# An antibody Fv against an archaeal rhodanese-like domain-containing protein

Target sequence: MTSFPIITAEELRGRLYSRQNILILDTNEKEYYDNGHIPGAKHLPYQGMVMELRKMNIPKNMEVITYCKNSMCTACHIAAEKLKILGYTNIKILVEGTDGWAKAGFRLEK

Starting Fv, numbered sequentially along each chain: VH: EVQLQQSGAELVKPGASVKLSCTASGFTITDLPIHWVKQRPEKGLEWIGRINAKFGSTKYDPKFQDKATITADTSSNTAYLQLSSLTSEDTAVYYCAGSADYLLYYWGQGTTLTVSS VL: DIQMTQSPASLSASVGETVTITCRASGNDDFAFAWYQQKQGKSPQLLVYNIPISADGVPSRFSGSGSGTQYSLKINSLQPEDFGSYYCQHEFDSRYTFGGGTKLEIK

Predicted starting complex, target first:
């Protein structure tokens, strides 16, 4: 089983306040993304991810954070594996997803 | 523990309708989409459709869109599959399943439907 | 419309053998894909998804591979509890499609 570094909701929120060159990927279905996502997150489910990443021209060493709904969902782990296969070297997962973000009291954007 | 408990076996006549149920425990049906899957031995597993009770949205395989209606009752934590205009082709085991992303992670025990005159 | 072709439809093998089951999807090369095991009289259970990730509790003798439109499930050193039916599954645009299934029988 491949593991990726985990980032907490608190840590990610701190990065949003001071970050440059961070990419946050919401791997949920569009209905979930439209109903609420982490500020600045791009909607990028693993389906179609390769084509969309090529259009974005993202440096392979950029910090990329994937997340989905909560610790039960696996889309963010699948997306992280795809990113690793594509040569990305700085990947982290917010395992608690949007549910954990909201539980921490942090606002989601629409 | 997460469980999907399905209603019991049904014996029905051709031309009738039937409504099968799938009750979740250990989670709320607004947490995960609920899918219905048909299984006849010669056809294997056939996806019928799913409901996302959180948003009230449904999706069906085109082969079933005139046969099947999927609904949910959040107050009873139950999803339903209604099958209309029953024929012998509808004789099968019907499973409900809860998805995490595209993965059918939790499965009910199945309900046997027999359509016989 | 995604068509799934799963082969073989049936397979006889002995305990200790290695077997491979293949699925081919028509259409695009963007995949969202899983394998399920169904033992006789039981509900299907998730085995392997989005190669090479295995579900919790799945023995390491099960491995998936593939890319684009073709995917394989390999079972090394077959055990008595591995006999049953196997299904591949694809998802595209919230539509789910199963392969036709492979019945794995003891020889």
């Amino acid at each position: 089983m491949t593991s990726f570094p985990i980032i907490t909701a608190e840590e990610l929120r701190g990065r949003l306040y001071s970050r440059q060159n961070i990419l946050i990927l919401d791997t949920n279905e569009k209905e979930y993304y439209d109903n609420g996502h982490i500020p600045g997150a791009k909607h990028l489910p693993y389906q179609g991810m390769v084509m969309e990443l090529r259009k974005m021209n993202i440096p392979k060493n950029m910090e990329v954070i994937t997340y989905c709904k909560n610790s039960m969902c696996t889309a963010c782990h699948i997306a992280a594996e795809k990113l690793k296969i594509l040569g990305y070297t700085n990947i982290k997962i917010l395992v608690e997803g949007t549910d954990g973000w909201a539980k921490a009291g942090f606002r989601l954007e629409k | 523990e997460v469980q999907l408990q399905q209603s019991g076996a049904e014996l029905v006549k051709p031309g009738a309708s039937v409504k099968l149920s799938c009750t979740a425990s250990g989670f709320t049906i607004t947490d995960l989409p609920i899918h219905w899957v048909k299984q006849r031995p010669e056809k294997g597993l056939e996806w019928i459709g799913r409901i996302n009770a959180k948003f009230g949205s449904t999706k069906y395989d085109p082969k079933f869109q005139d046969k099947a209606t999927i609904t949910a009752d959040t107050s009873s934590n139950t999803a339903y599959l209604q099958l209309s205009s029953l024929t012998s082709e509808d004789t099968a085991v019907y499973y409900c399943a809860g998805s995490a992303d595209y993965l059918l992670y939790y499965w009910g025990q199945g309900t046997t439907l027999t359509v016989s005159s | 419309d995604i068509q799934m072709t799963q082969s073989p439809a049936s397979l006889s093998a002995s305990v200790g053998e290695t077997v491979t089951i293949t699925c081919r999807a028509s259409g695009n090369d963007d995949f969202a894909f899983a394998w399920y095991q169904q033992k006789q009289g039981k509900s299907p259970q998730l085995l392997v998804y989005n190669i090479p990730i295995s579900a919790d509790g799945v023995p390491s003798r099960f491995s998936g591979s593939g890319s684009g439109t073709q995917y394989s499930l390999k079972i090394n050193s077959l055990q008595p509890e591995d006999f049953g039916s196997y299904y591949c599954q694809h998802e595209f645009d919230s539509r789910y499609t199963f392969g036709g299934g492979t019945k794995l029988e003891i020889k």

All structures and binding effects described here were computed, not measured.

## Trial 1: heavy Lys54 to Trp, heavy Phe55 to Tyr

Heavy Lys54 lay near the like charge of target Lys69, and heavy Phe55 packed against target Glu31, Tyr32 and Asn35. Predicted binding was reduced, so the starting design remained the reference. No reliable pose emerged to explain why.

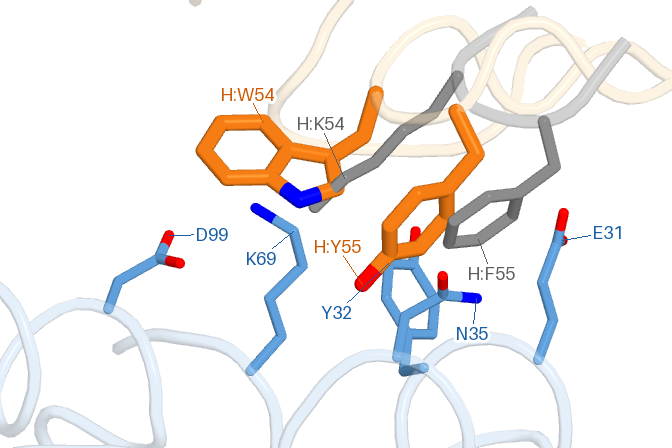
Heavy Lys54 to Trp and Phe55 to Tyr near target Glu31, Tyr32, Asn35 and Lys69 (old side chains gray, new orange, target blue). Here and below, any dashes link polar atoms that lie close in one sampled model; only those that persist from model to model count as bonds in the text.

## Trial 2: heavy Ala100 to Gly, light Phe31 to Tyr, light Ile53 to Lys

Heavy Ala100 grazed target Met72 and Cys73, light Phe31 had no stable contact, and light Ile53 rested on target Ile78 and Glu81. Predicted binding was essentially unchanged, and the reference stayed. The new residues engaged little, while heavy Arg50 and light Ser94 gained polar contacts with target Glu29, perhaps offsetting lost packing.

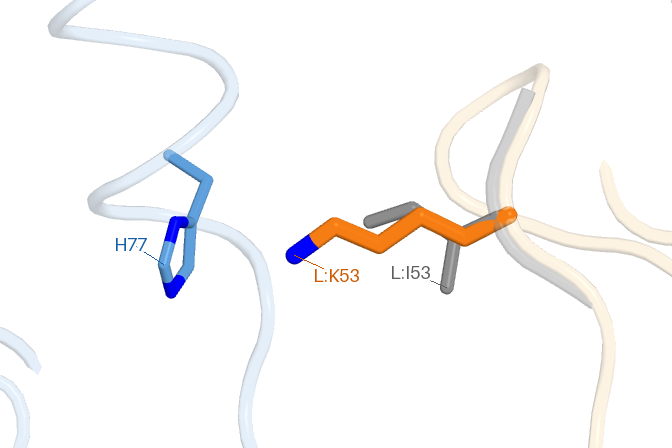
Light Ile53 to Lys beside target His77.

## Trial 3: heavy Phe55 to Leu, light Asp93 to Gly

These replacements removed the heavy-chain ring lying against target Glu31, Tyr32 and Asn35, and a light-chain carboxylate without a steady partner. The variant underperformed in silico and was dropped. Its pose was uncertain, though leucine may cover that patch less well.

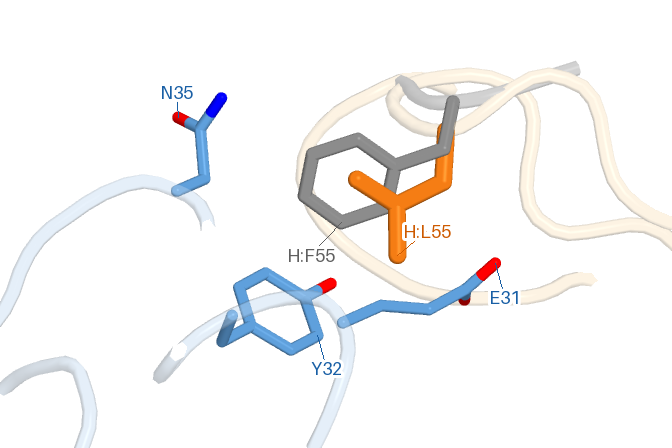
Heavy Phe55 to Leu, overlaid on the earlier pose, with target Glu31, Tyr32 and Asn35.

## Trial 4: heavy Pro33 to Tyr, light Asp93 to Asn

Heavy Pro33 only brushed target Tyr32, and light Asp93 had no lasting contact. The modelled interface improved, making this the reference. In a shifted pose, heavy Tyr33 packed against target Glu29 and Tyr32 and hydrogen-bonded to Glu29, which also formed a salt bridge with heavy Arg50. Light Asn93 grazed target Gln47. The tyrosine's reach plausibly helped, although neither replacement was tested alone.

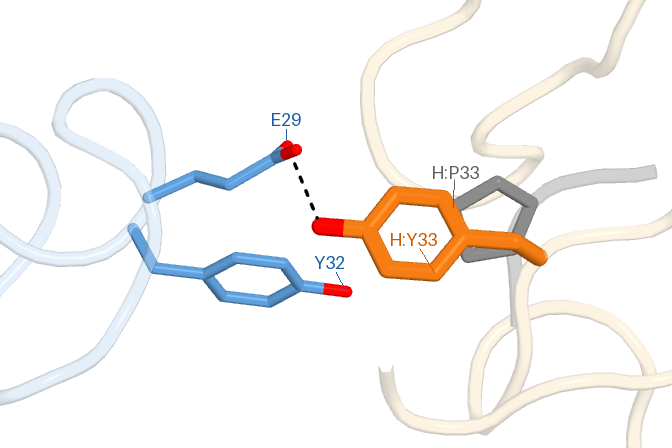
Heavy Pro33 to Tyr with target Glu29 and Tyr32.

## Trial 5: heavy Leu104 to Ile, light Pro52 to Lys, light Ile53 to Lys

Heavy Leu104 had no stable contact; light Pro52 skimmed target Met1, and light Ile53 packed against it. The variant outperformed the reference in silico and replaced it. Both lysines lay against Met1, presumably through their hydrocarbon stems, and light Asn50 gained a hydrogen bond to target Thr74. Heavy Ile104 remained unengaged. Individual contributions were unresolved.

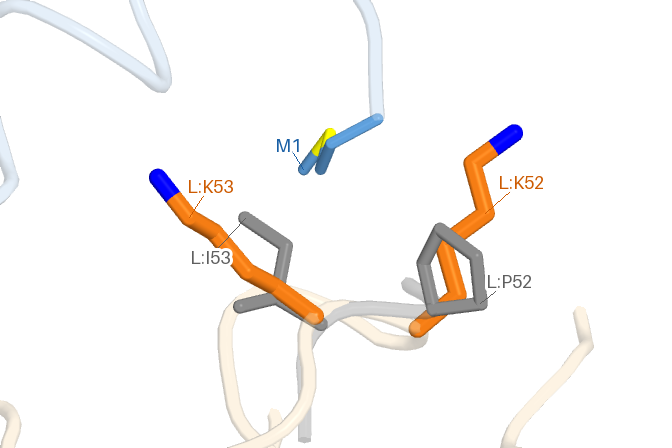
Light Pro52 to Lys and Ile53 to Lys with target Met1.

## Trial 6: heavy Thr30 to Ile, heavy Asp101 to Asn

Heavy Thr30 grazed target Tyr32. Heavy Asp101 packed against target Cys73 and Thr74 and hydrogen-bonded to the backbone of Thr74 and Ala75. The modelled interface deteriorated sharply, and both replacements were discarded. Heavy Ile30 still grazed Tyr32, while heavy Asn101 retained some packing but lost the backbone bonds. Target Thr74 and Ala75 begin a helix, whose exposed NH groups probably prefer a carboxylate to a neutral amide.

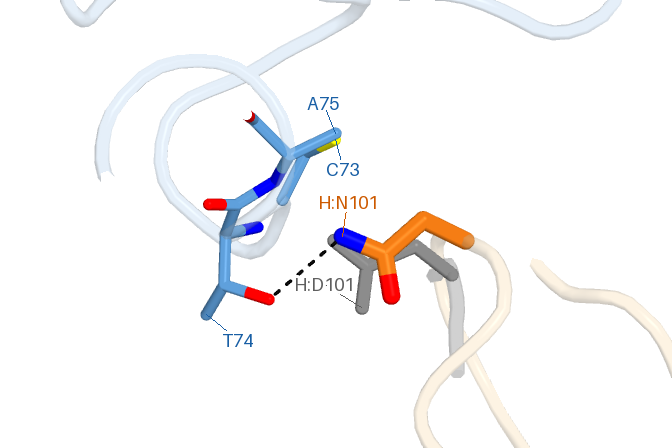
Heavy Asp101 to Asn with target Cys73, Thr74 and Ala75.

## Trial 7: heavy Asp101 to Ile, light Asn28 to His

Heavy Asp101 held the start of that target helix, whereas light Asn28 had no regular partner. Predicted binding was greatly reduced, leaving the reference in place. No dependable pose was found, but an isoleucine side chain cannot accept hydrogen bonds.

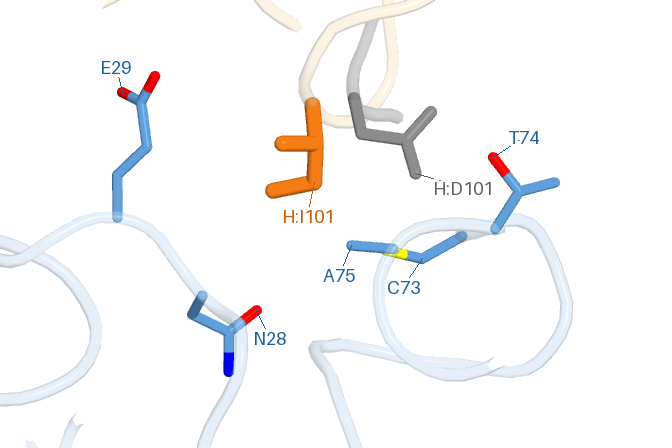
Heavy Asp101 to Ile near target Asn28, Glu29, Cys73, Thr74 and Ala75.

## Trial 8: heavy Lys54 to Ile, heavy Phe55 to His, heavy Leu103 to Ser

Heavy Lys54 brushed target Tyr32 and Asn35, heavy Phe55 covered both plus Glu31, and heavy Leu103 packed against target Thr74. The variant underperformed in silico and was set aside. The pose moved: heavy Ile54 met Tyr32, His55 hydrogen-bonded to Asn35, and Ser103 disengaged. Heavy Tyr33 and Asn52 lost their hydrogen bonds to target Glu29 and Tyr32, respectively, possibly outweighing the new contacts.

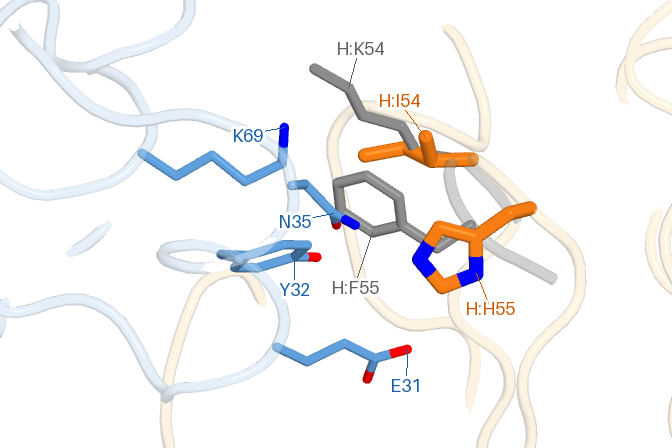
Heavy Lys54 to Ile and Phe55 to His near target Glu31, Tyr32, Asn35 and Lys69.

## Trial 9: heavy Asp101 to Ser

This replacement shortened and neutralized the side chain bonded to the backbone of target Thr74 and Ala75. Predicted binding was severely reduced, and the aspartate stayed. Serine hydrogen-bonded to Thr74 and touched Ala75, but the backbone bonds vanished, as did light Asn50's contacts with target Thr74 and Ile78. This isolated change suggested that a small hydroxyl cannot stand in for the carboxylate.

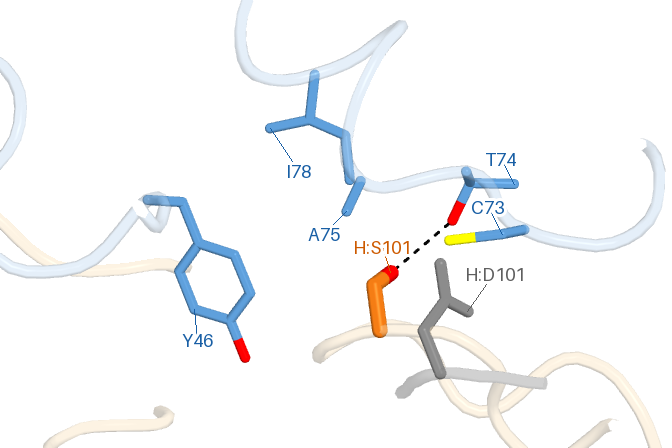
Heavy Asp101 to Ser among target Tyr46, Cys73, Thr74, Ala75 and Ile78.

## Trial 10: light Tyr49 to Thr, light Phe92 to Ile

Light Tyr49, in the framework, grazed target Thr74, and light Phe92 grazed target Gln47. In silico the variant roughly matched the reference, which was retained. Light Thr49 lost contact and Ile92 stayed marginal, suggesting neither ring had contributed much.

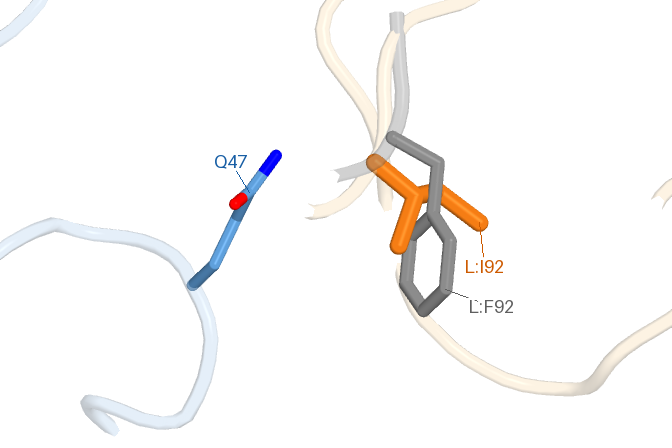
Light Phe92 to Ile beside target Gln47.

## Trial 11: heavy Tyr102 to Phe, light Asn50 to Lys

Both original residues packed against target Thr74 and Ile78, and light Asn50 also hydrogen-bonded to Thr74. The modelled interface deteriorated, so neither replacement was kept. Heavy Phe102 lay against target Tyr46 and Ile78, and light Lys50 formed a salt bridge with target Glu81. Both left Thr74, a loss the new charge pair may not have repaid.

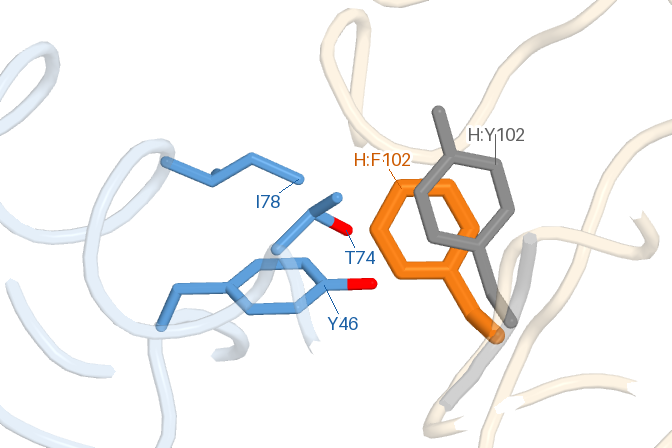
Heavy Tyr102 to Phe with target Tyr46, Thr74 and Ile78.

## Trial 12: heavy Phe55 to Ser, heavy Asp101 to Trp

Heavy Phe55 covered the patch around target Tyr32, and heavy Asp101 bonded to the backbone of target Thr74 and Ala75. The variant underperformed badly in silico and was abandoned. It gave no trustworthy pose, probably because both ring packing and carboxylate bonding were removed.

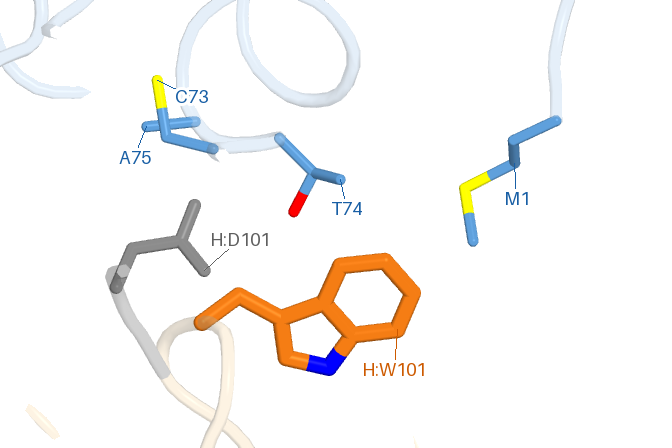
Heavy Asp101 to Trp near target Met1, Cys73, Thr74 and Ala75.

## Trial 13: heavy Tyr102 to Val, heavy Leu103 to Gln

Both original residues rested on target Thr74, with heavy Tyr102 also reaching target Ile78. Predicted binding was improved, and this became the reference. Heavy Val102 packed against target Tyr46, while heavy Gln103 only skimmed Thr74. Heavy Phe27 reached target Met72, and the heavy Ala100 backbone bonded to target Lys69. Less bulk may have let the loop settle differently.

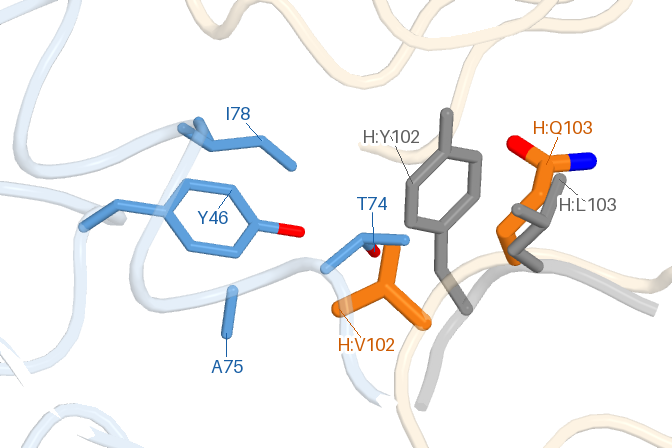
Heavy Tyr102 to Val and Leu103 to Gln with target Tyr46, Thr74, Ala75 and Ile78.

## Trial 14: heavy Asp101 to Met, heavy Tyr106 to Leu, light Asp30 to Glu

Heavy Asp101 bonded to target Thr74 and Ala75, heavy Tyr106 packed against target Met72, and light Asp30 formed a salt bridge with target Lys82. Predicted binding was reduced; the reference stood. Heavy Met101 packed widely and bonded to Thr74 and Ala75 through its own backbone. Heavy Leu106 lost Met72, and light Glu30 traded Lys82 for target Gln47 and Gly48. The extra packing apparently failed to offset these changes.

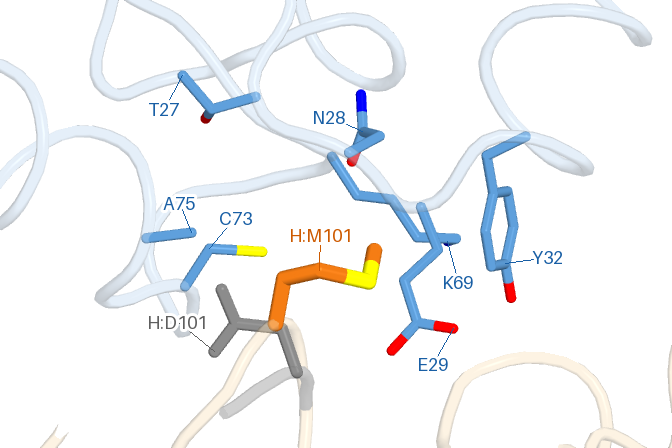
Heavy Asp101 to Met among target Asn28, Glu29, Tyr32, Lys69, Cys73 and Ala75.

## Trial 15: heavy Asn52 to Leu, light Asp29 to Glu

Heavy Asn52 packed against and hydrogen-bonded to target Tyr32; light Asp29 brushed target Lys82. The modelled interface deteriorated, and the pair was dropped. Light Glu29 stayed peripheral, while heavy Leu52 kept the packing without the hydrogen bond, the likelier cost.

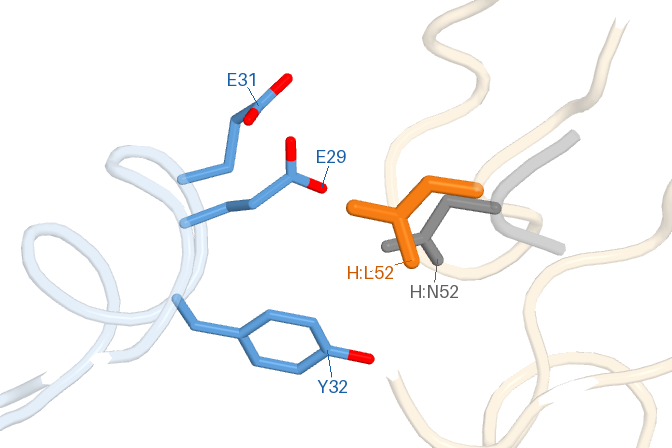
Heavy Asn52 to Leu near target Glu29, Glu31 and Tyr32.

## Trial 16: light Tyr96 to Phe

This replacement removed a hydroxyl from a residue with no stable target contact. The variant outperformed the reference in silico and was adopted. Light Phe96 made no steady contact either. Heavy Ala100, Asp101 and Val102 gained packing around target Cys73 and Thr74 while other contacts disappeared, so the effect was presumably indirect.

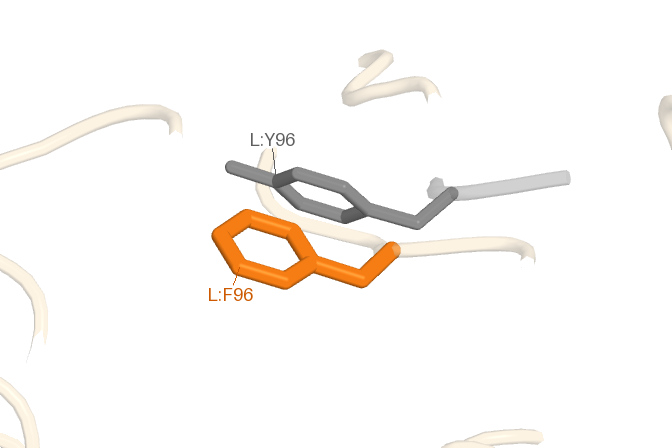
Light Tyr96 to Phe, with no target residue close enough to draw.

## The resulting design and the target's preferences

The trial 16 design was the best overall, with a confidently modelled interface and predicted binding far above the start. It carried heavy Tyr33, Val102, Gln103 and Ile104, and light Lys52, Lys53, Asn93 and Phe96.

Final sequence: VH: EVQLQQSGAELVKPGASVKLSCTASGFTITDLYIHWVKQRPEKGLEWIGRINAKFGSTKYDPKFQDKATITADTSSNTAYLQLSSLTSEDTAVYYCAGSADVQIYYWGQGTTLTVSS VL: DIQMTQSPASLSASVGETVTITCRASGNDDFAFAWYQQKQGKSPQLLVYNIKKSADGVPSRFSGSGSGTQYSLKINSLQPEDFGSYYCQHEFNSRFTFGGGTKLEIK

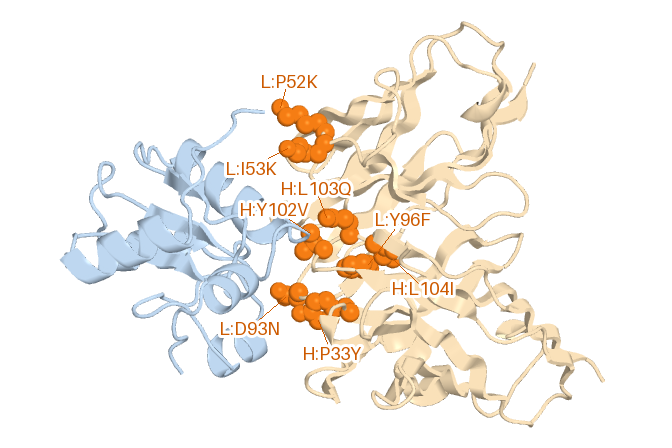
The final complex, with target pale blue, binder pale orange and changed side chains as orange spheres.

The predictions most clearly favored aspartate at heavy 101, bonded to the backbone of target Thr74 and Ala75. Around target Glu29, Glu31, Tyr32 and Asn35, they favored heavy Tyr33 and Phe55 for ring packing, Arg50 for charge pairing, and Asn52 and Ser57 for hydrogen bonds. Heavy Leu32, Ala100, Tyr105 and Tyr106 covered target Met72, while compact heavy Val102 and polar Gln103 met Thr74. In the light chain, Asp30 paired with target Lys82, Glu91 bonded to target Tyr46 and Gln47, and Lys52 and Lys53 lay against target Met1. Phenylalanine was preferred to tyrosine at light 96.

The predictions argued against removing the heavy 101 carboxylate and, less certainly because those replacements came in groups, against changing heavy Phe55, making heavy 52 nonpolar or placing lysine at light 50.